Client: How does an antibody grip a helical surface made largely of glutamines, lysines and an arginine, with only scattered hydrophobic side chains? My target is a clostridial protein annotated as a WXG100 family type VII secretion target.

Its sequence is: MAIKSSPEVVRDMKSTIQKTVTSIQGIQQNVKGAMRSGASWNDAHGMQYQALMKRIAQLTQSPMATLIAAGPKLERLATALDRYGKVKF

My starting antibody Fv is: VH: QVQLRESGPGLVKPSQTLSLTCTVSGDSVTSPRYLWNWIRQRPGRGLEWIGYIFHNGFAVYNPSLRSRIAISLETAKNQLSLRLSSVSAADTAIYYCARERFVRIGGGRYDYIDFWGQGTLVTVSS VL: DIQMTQSPSSLSASVGDRVTITCRASHNVMSYLNWYQQKPGKAPKLLIYAASRLHSGVPSRFSGSGSRTDFTLTISSLQPEDFAAYYCQQSFPLTDTFGQGTRLEIK

The two are predicted to dock like this:
């Protein structure tokens, strides 16, 4: 298996982060919908479900902001490394 | 028919906490169908979302203001509130409360603000 | 944070003109994009939701199109009452962001 160069490694990480952002966005959208549409399930289990949805929404907010900000930074790094990609290491 | 009415002091001194109340009639603030928003507009500027609150008390805030915002429900009075701490002249604005709802289209849930209060001007000045 | 950039910031047009206003998101917002109209001294009103769906009571000369990151509001034949500010708003997935607005003035 060939070792990827520094620009390719950085862009692979950017791609992975973009896929992760998409997955978390899907979770957040579903959780938003669940908190809004769960009124008819108001027994003890329904309340436990709502509490879990609230906690998931809380926990995903800060990591999402960080992941979204990382993509452009990784692209700028990869672009810089393209300019130096002929240096032998 | 839903009506939203913002109320609070029109003048707040710098470094103090701005406190506003939105009284909701025609709907319950505990209805899971709706999100209750605060939005502001500085003089001559565009709309800026502050945050919203779910019926269950979970609030989501504009990240740029998050450290200074608190939104809460007062369910006994069918109200929502906004507190914005450490205010400055930059916080002078018309403050709106607004109802957000959703519709299902196919498999998606699409949110939008369908009703706005008239707004209340808050001036931050010595 | 998702940024919403509207173009143009302002424009002047004549009654009867076709007017287009664009909104670009910094990240994919799918079709979770709304348009609002605000007349001077008034609260905003919803025009379009889900990128392209006309809100009840909105004249058919208004239309919306686009998805993902690029969105357009079109007024097919400008009327005097359309003199207003226009805002796009994204609501995906949890936080909301308004565009900076477009002021439409009638010549």

Consultant: Such side chains have polar tips that need partners or water, and carbon stems that can lie against nonpolar groups. A binder has to accommodate both. All structures and binding verdicts here come from computed models of the interface, with nothing measured. Numbering runs sequentially along each chain, rather than by an antibody scheme.

Client: What does the mutation heavy-chain N56Q do?

Consultant: Asn56, in CDR-H2, grazes target Met35, Gln50 and Lys54. The candidate ranks about level with the start, which remains the working design. The longer glutamine hydrogen-bonds to the Met35 backbone, but that may only replace a bond to water.

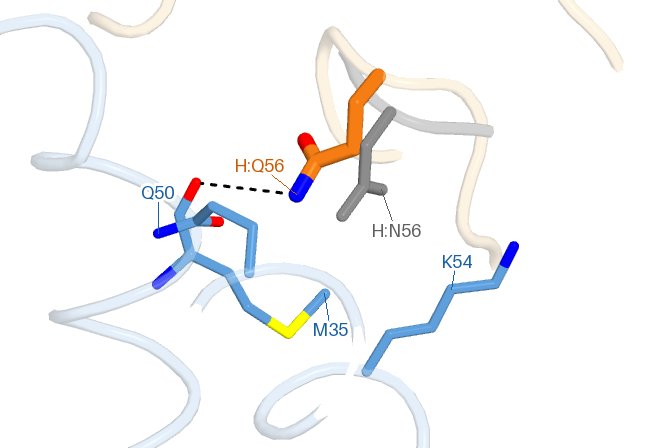
Heavy-chain N56Q near target Met35, Gln50 and Lys54, with the old side chain gray, the new one orange and target residues blue. Dashes in these pictures mark polar contacts in a single prediction; the discussion ignores those that don't recur across predictions.

Client: And heavy-chain Y34W?

Consultant: Tyr34, in CDR-H1, makes only glancing contact with target Arg36. Predicted binding is essentially unchanged. Tryptophan hardly reaches Arg36 either, so the larger ring seems to add nothing.

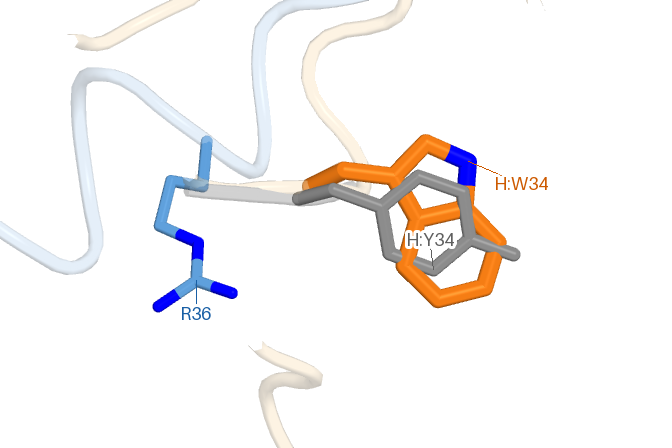
Heavy-chain Y34W beside target Arg36.

Client: What about heavy-chain F54Y?

Consultant: Phe54, in CDR-H2, rests against target Lys32, Met35 and Arg36. This candidate is a poorer predicted binder. Tyrosine keeps those neighbors, while contacts shift elsewhere and light-chain His27 loses target Ile68. A hydroxyl may be awkward among methionine and the carbon stems of charged residues.

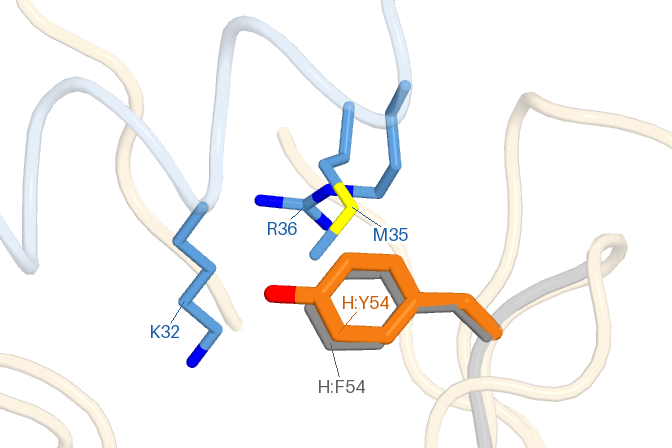
Heavy-chain F54Y with target Lys32, Met35 and Arg36.

Client: How does heavy-chain Y52F + F102I fare?

Consultant: Tyr52 brushes target Lys32, and Phe102, in CDR-H3, lies against target Arg36. The pair ranks worse. Both replacements keep those contacts, but light-chain Tyr32 loses target Gln29 and light-chain Leu94 trades target Gln61 for Ala57. The binder may have shifted, though neither mutation can be singled out.

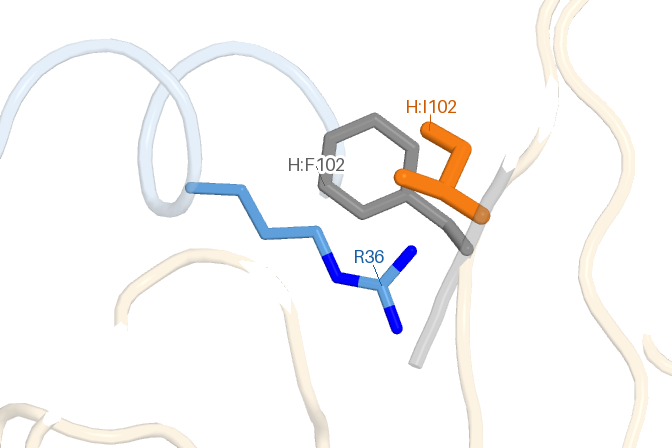
Heavy-chain F102I against target Arg36.

Client: Suppose we take heavy-chain F102Q.

Consultant: That again replaces the ring lying on target Arg36. The ranking hardly moves. Glutamine still leans on the arginine, suggesting that this contact does not require an aromatic ring.

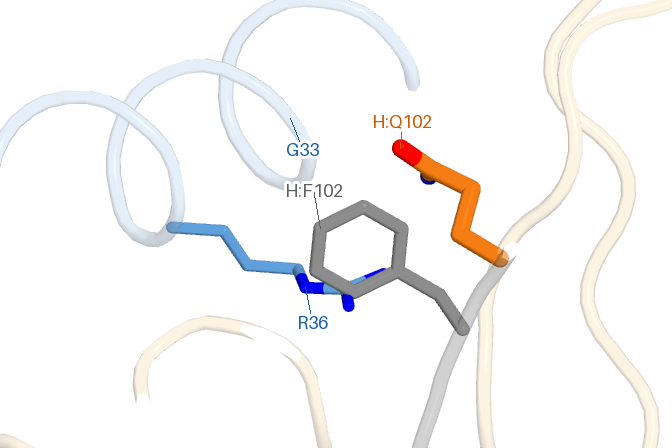
Heavy-chain F102Q near target Gly33 and Arg36.

Client: What happens with heavy-chain E100D + R109T?

Consultant: Both are in CDR-H3. Glu100 forms a salt bridge with target Lys32 and a backbone hydrogen bond with Arg36, while Arg109 has a backbone hydrogen bond with target Gln29 and touches Gly33. The candidate ranks much like the working design. Aspartate moves the salt bridge to Arg36, and threonine keeps the Gln29 bond but leaves Gly33. Exchanging one positive partner for another may be an even trade.

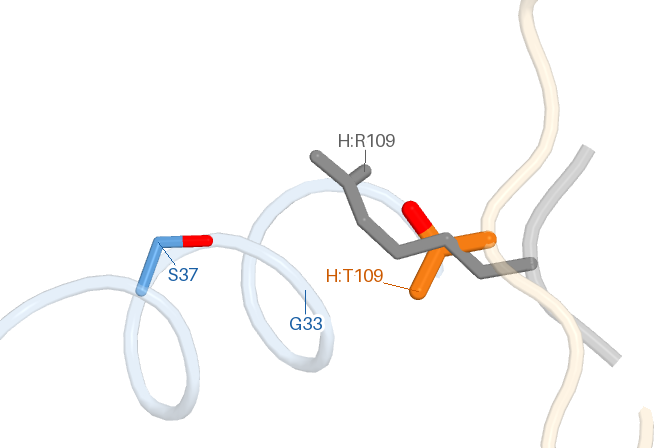
Heavy-chain R109T near target Gly33 and Ser37.

Client: And heavy-chain F58Y + light-chain L94K?

Consultant: Phe58, in CDR-H2, covers target Met35, Lys54, Ala57 and Gln58. Leu94, in CDR-L3, meets target Gln28, Lys32 and Gln61. Together these mutations rank far worse, and the model finds no reliable placement. A new lysine near target Lys32 could be repelled, but the two effects cannot be separated.

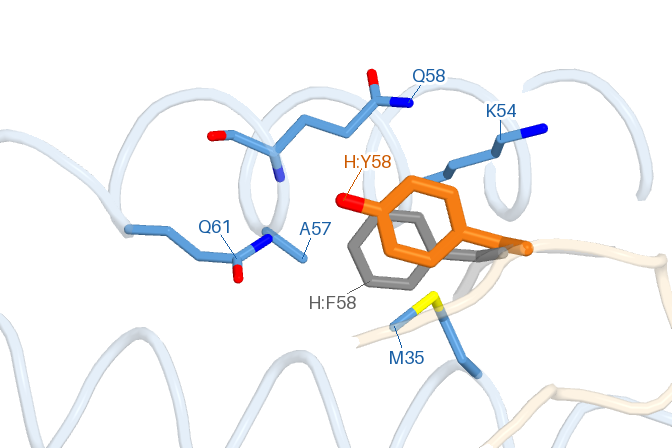
Heavy-chain F58Y, laid onto the earlier design's pose, with target Met35, Lys54, Ala57, Gln58 and Gln61.

Client: What of heavy-chain F54Y + F102T?

Consultant: Both phenylalanines contact target Arg36, and Phe54 also reaches Lys32 and Met35. The result is a poorer predicted binder, with a pose too uncertain to interpret. F54Y already ranks worse alone, so the threonine need not be responsible.

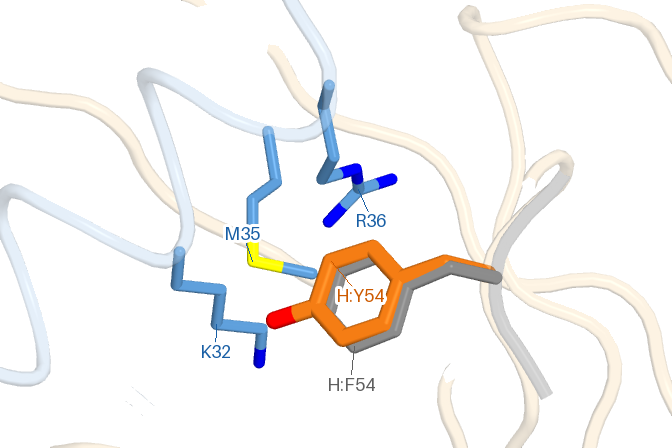
Heavy-chain F54Y among target Lys32, Met35 and Arg36.

Client: How about heavy-chain F58T?

Consultant: This swaps out the ring spanning target Met35, Lys54, Ala57 and Gln58. It ranks worse. Threonine retains Met35 and Lys54 but loses the other two, so it probably covers too little of this patch. Heavy-chain Arg109 also comes close to target Arg36, bringing like charges together.

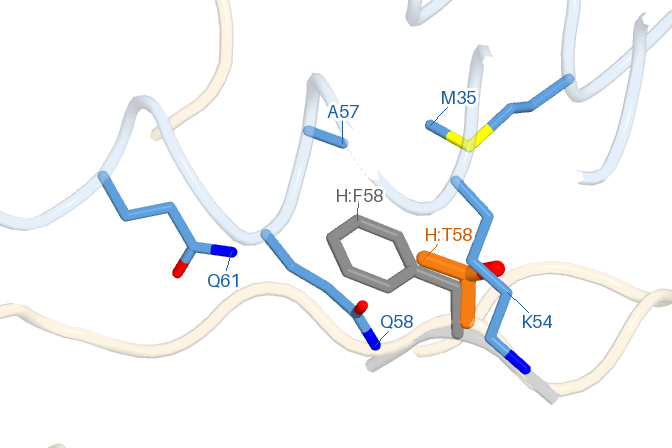
Heavy-chain F58T with target Met35, Lys54, Ala57, Gln58 and Gln61.

Client: And heavy-chain H55Y + F58S?

Consultant: His55 only skims target Met35, at the edge of the patch under Phe58. This candidate also ranks below the working design, and its placement is unreliable. Serine may leave the patch bare, as threonine partly does, but the tyrosine's share is unknown.

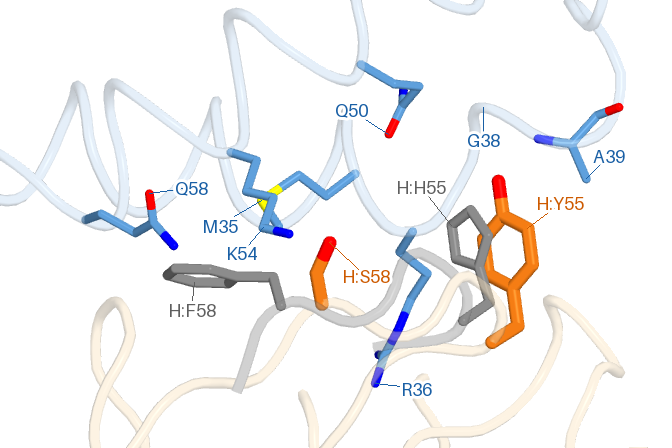
Heavy-chain H55Y + F58S near target Met35, Arg36, Ala39, Gln50, Lys54 and Gln58.

Client: What does heavy-chain Y34A give?

Consultant: It removes the ring that grazes target Arg36. The candidate is a better predicted binder and becomes the working design. Alanine makes no lasting target contact, but light-chain Pro93 gains a backbone hydrogen bond with target Lys32. Since tryptophan here changes little, shedding bulk may let the loops settle differently, though the contacts do not establish that.

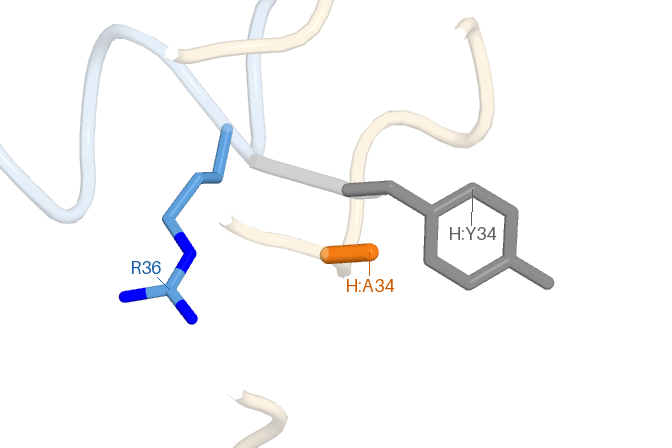
Heavy-chain Y34A beside target Arg36.

Client: With that alanine in place, what about heavy-chain Y52W?

Consultant: Tyr52 has just a faint contact with target Lys32. The candidate ranks about the same and is not kept. Tryptophan finds no steady partner, and heavy-chain Arg33 and Leu35 lose target Arg36, apparently at little cost.

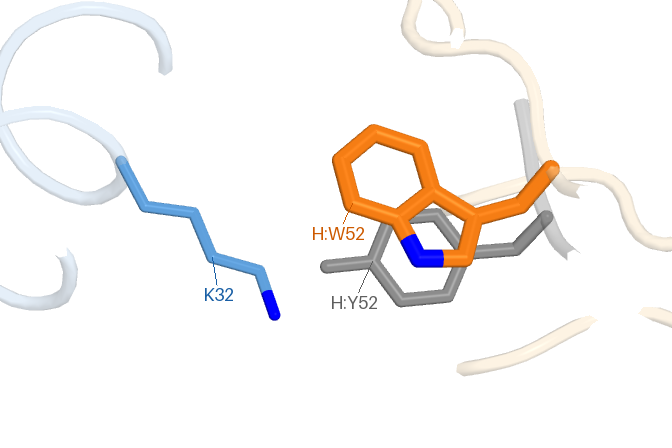
Heavy-chain Y52W near target Lys32.

Client: And light-chain P93H?

Consultant: Pro93, in CDR-L3, nestles against target Gln25, Gln28 and Gln29, besides its backbone bond with Lys32. Histidine ranks worse. It touches and hydrogen-bonds to Gln25 but gives up the other partners. Its larger ring may keep the loop from sitting close to the helix.

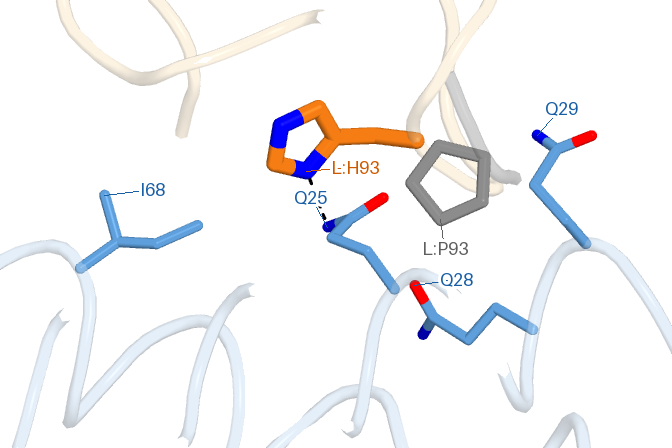
Light-chain P93H with target Gln25, Gln28, Gln29 and Ile68.

Client: How does heavy-chain L35Q + F58Y compare?

Consultant: Leu35 leans on target Arg36, and Phe58 occupies the patch around target Met35 and Ala57. This is a much poorer predicted binder. Yet glutamine hydrogen-bonds to Arg36, and tyrosine keeps the patch while bonding to target Gln61. Heavy-chain Arg33 and Phe54 both lose Arg36, so the new bonds may come at the expense of fit. Neither mutation is isolated.

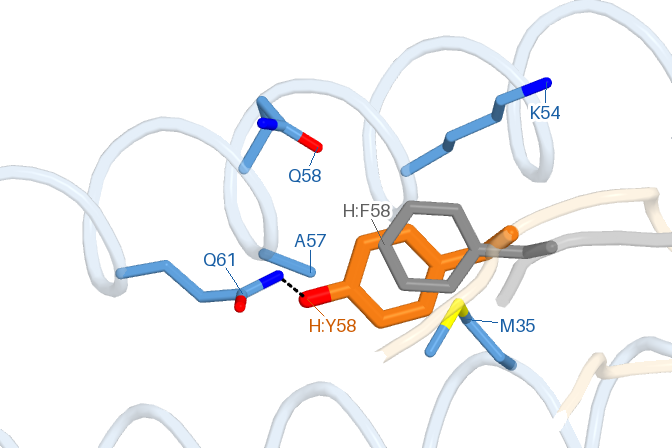
Heavy-chain F58Y with target Met35, Lys54, Ala57, Gln58 and Gln61.

Client: What about heavy-chain R109N + light-chain P93S?

Consultant: In the working design, Arg109 touches target Gly33 and hydrogen-bonds to Ser37, while Pro93 meets the three target glutamines and Lys32. The pair ranks better, and both mutations are carried forward. Asparagine only brushes Gln29 and Gly33, and serine keeps just Gln25. However, light-chain Ser91 and Phe92 gain backbone hydrogen bonds with target Gln29, and light-chain Ile2 reaches target Ile68. A small residue may let CDR-L3 reseat, and losing a positive charge near target Arg36 could help, but the credit belongs to the pair.

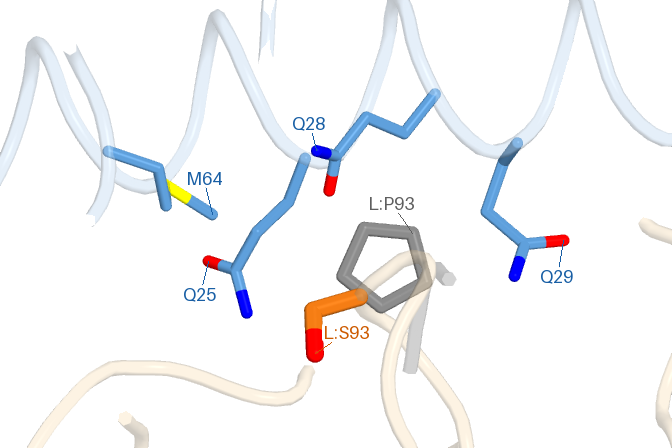
Light-chain P93S near target Gln25, Gln28, Gln29 and Met64.

Client: And light-chain H27I?

Consultant: His27, in CDR-L1, now contacts target Gln18, Val21 and Ile68. There is no clear change in rank, so histidine stays. Isoleucine holds only Ile68, while light-chain Ser93 gains a hydrogen bond to target Gln25. The gains and losses may cancel.

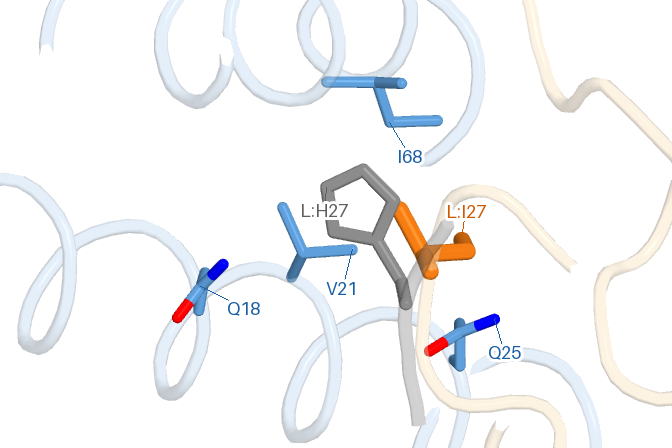
Light-chain H27I with target Gln18, Val21, Gln25 and Ile68.

Client: What comes of heavy-chain F58W + light-chain L94N?

Consultant: Phe58 still covers its patch, and Leu94 now touches target Gln28, Ala57 and Gln61, with a backbone bond to Gln28. The candidate ranks far worse, without a trustworthy pose. Both original residues meet Ala57, so a larger ring and a polar amide might disrupt one shared nonpolar surface. Either could be responsible.

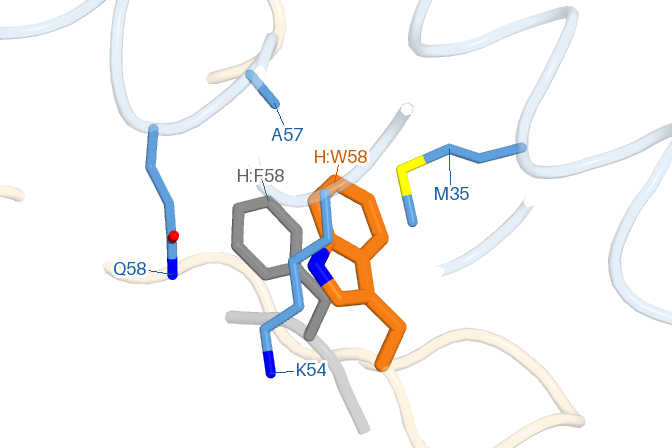
Heavy-chain F58W with target Met35, Lys54, Ala57 and Gln58.

Client: And heavy-chain F102Y + light-chain S91N?

Consultant: Phe102 lies against target Arg36, and Ser91 has a backbone hydrogen bond with target Gln29. This combination is a better predicted binder and becomes the working design. Both contacts persist, and light-chain Leu94 regains target Lys32, which it lost with the previous accepted pair. Such small differences do not really explain the gain or show which mutation supplies it.

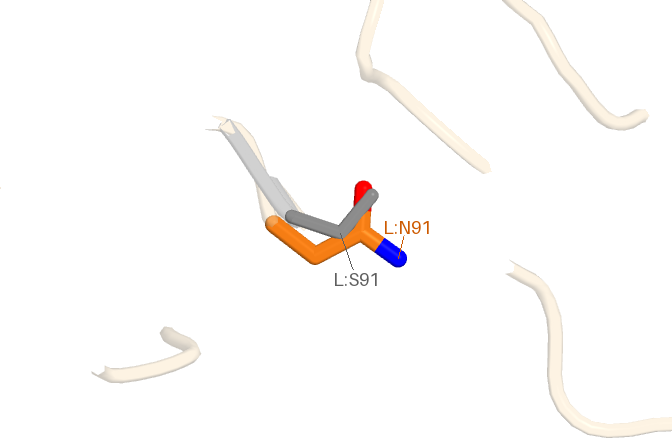
Light-chain S91N, with no target residue close enough to be drawn.

Client: Which design comes out best overall?

Consultant: That one, carrying heavy-chain Y34A + F102Y + R109N and light-chain S91N + P93S. It ranks far better than the start, with moderate confidence in its predicted interface.

Its sequence is: VH: QVQLRESGPGLVKPSQTLSLTCTVSGDSVTSPRALWNWIRQRPGRGLEWIGYIFHNGFAVYNPSLRSRIAISLETAKNQLSLRLSSVSAADTAIYYCARERYVRIGGGNYDYIDFWGQGTLVTVSS VL: DIQMTQSPSSLSASVGDRVTITCRASHNVMSYLNWYQQKPGKAPKLLIYAASRLHSGVPSRFSGSGSRTDFTLTISSLQPEDFAAYYCQQNFSLTDTFGQGTRLEIK

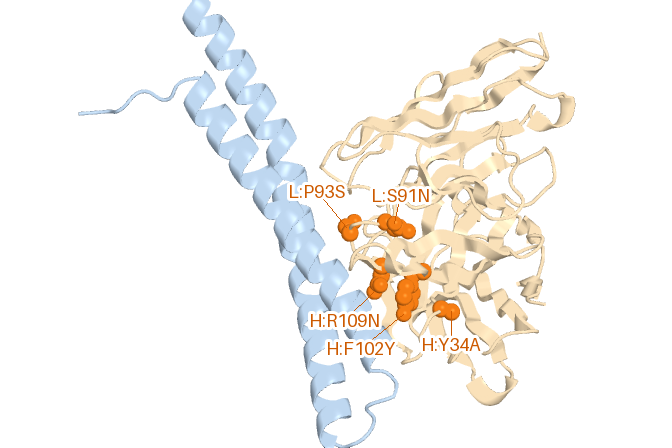
The whole final complex, with the target pale blue, the binder pale orange and side chains that differ from the start as orange spheres.

Client: So what does this target want from a binder?

Consultant: The predictions favor nonpolar cover around target Met35 and Ala57, supplied by heavy-chain Phe54 and Phe58 and light-chain Leu94. Every candidate altering one of these ranks worse, although Leu94 only ever changes alongside Phe58.

At target Lys32 and Arg36, the favored design offers the acids heavy-chain Glu100 and Asp111, the latter never varied. Heavy-chain Tyr102 lies against Arg36, a contact that glutamine can also make. Along the target's glutamines, the models favor CDR-L3 backbone hydrogen bonds to Gln28 and Gln29, with a compact residue at light-chain 93. Light-chain Ile2 and His27 cover target Ile68 at the edge.

Away from the main contacts, the predictions favor alanine at heavy-chain 34 and, as part of a pair, neutral asparagine at heavy-chain 109. They argue against a hydroxyl on heavy-chain Phe54, shrinking or enlarging heavy-chain Phe58, histidine at light-chain 93, and adding side-chain hydrogen bonds at the expense of existing fit.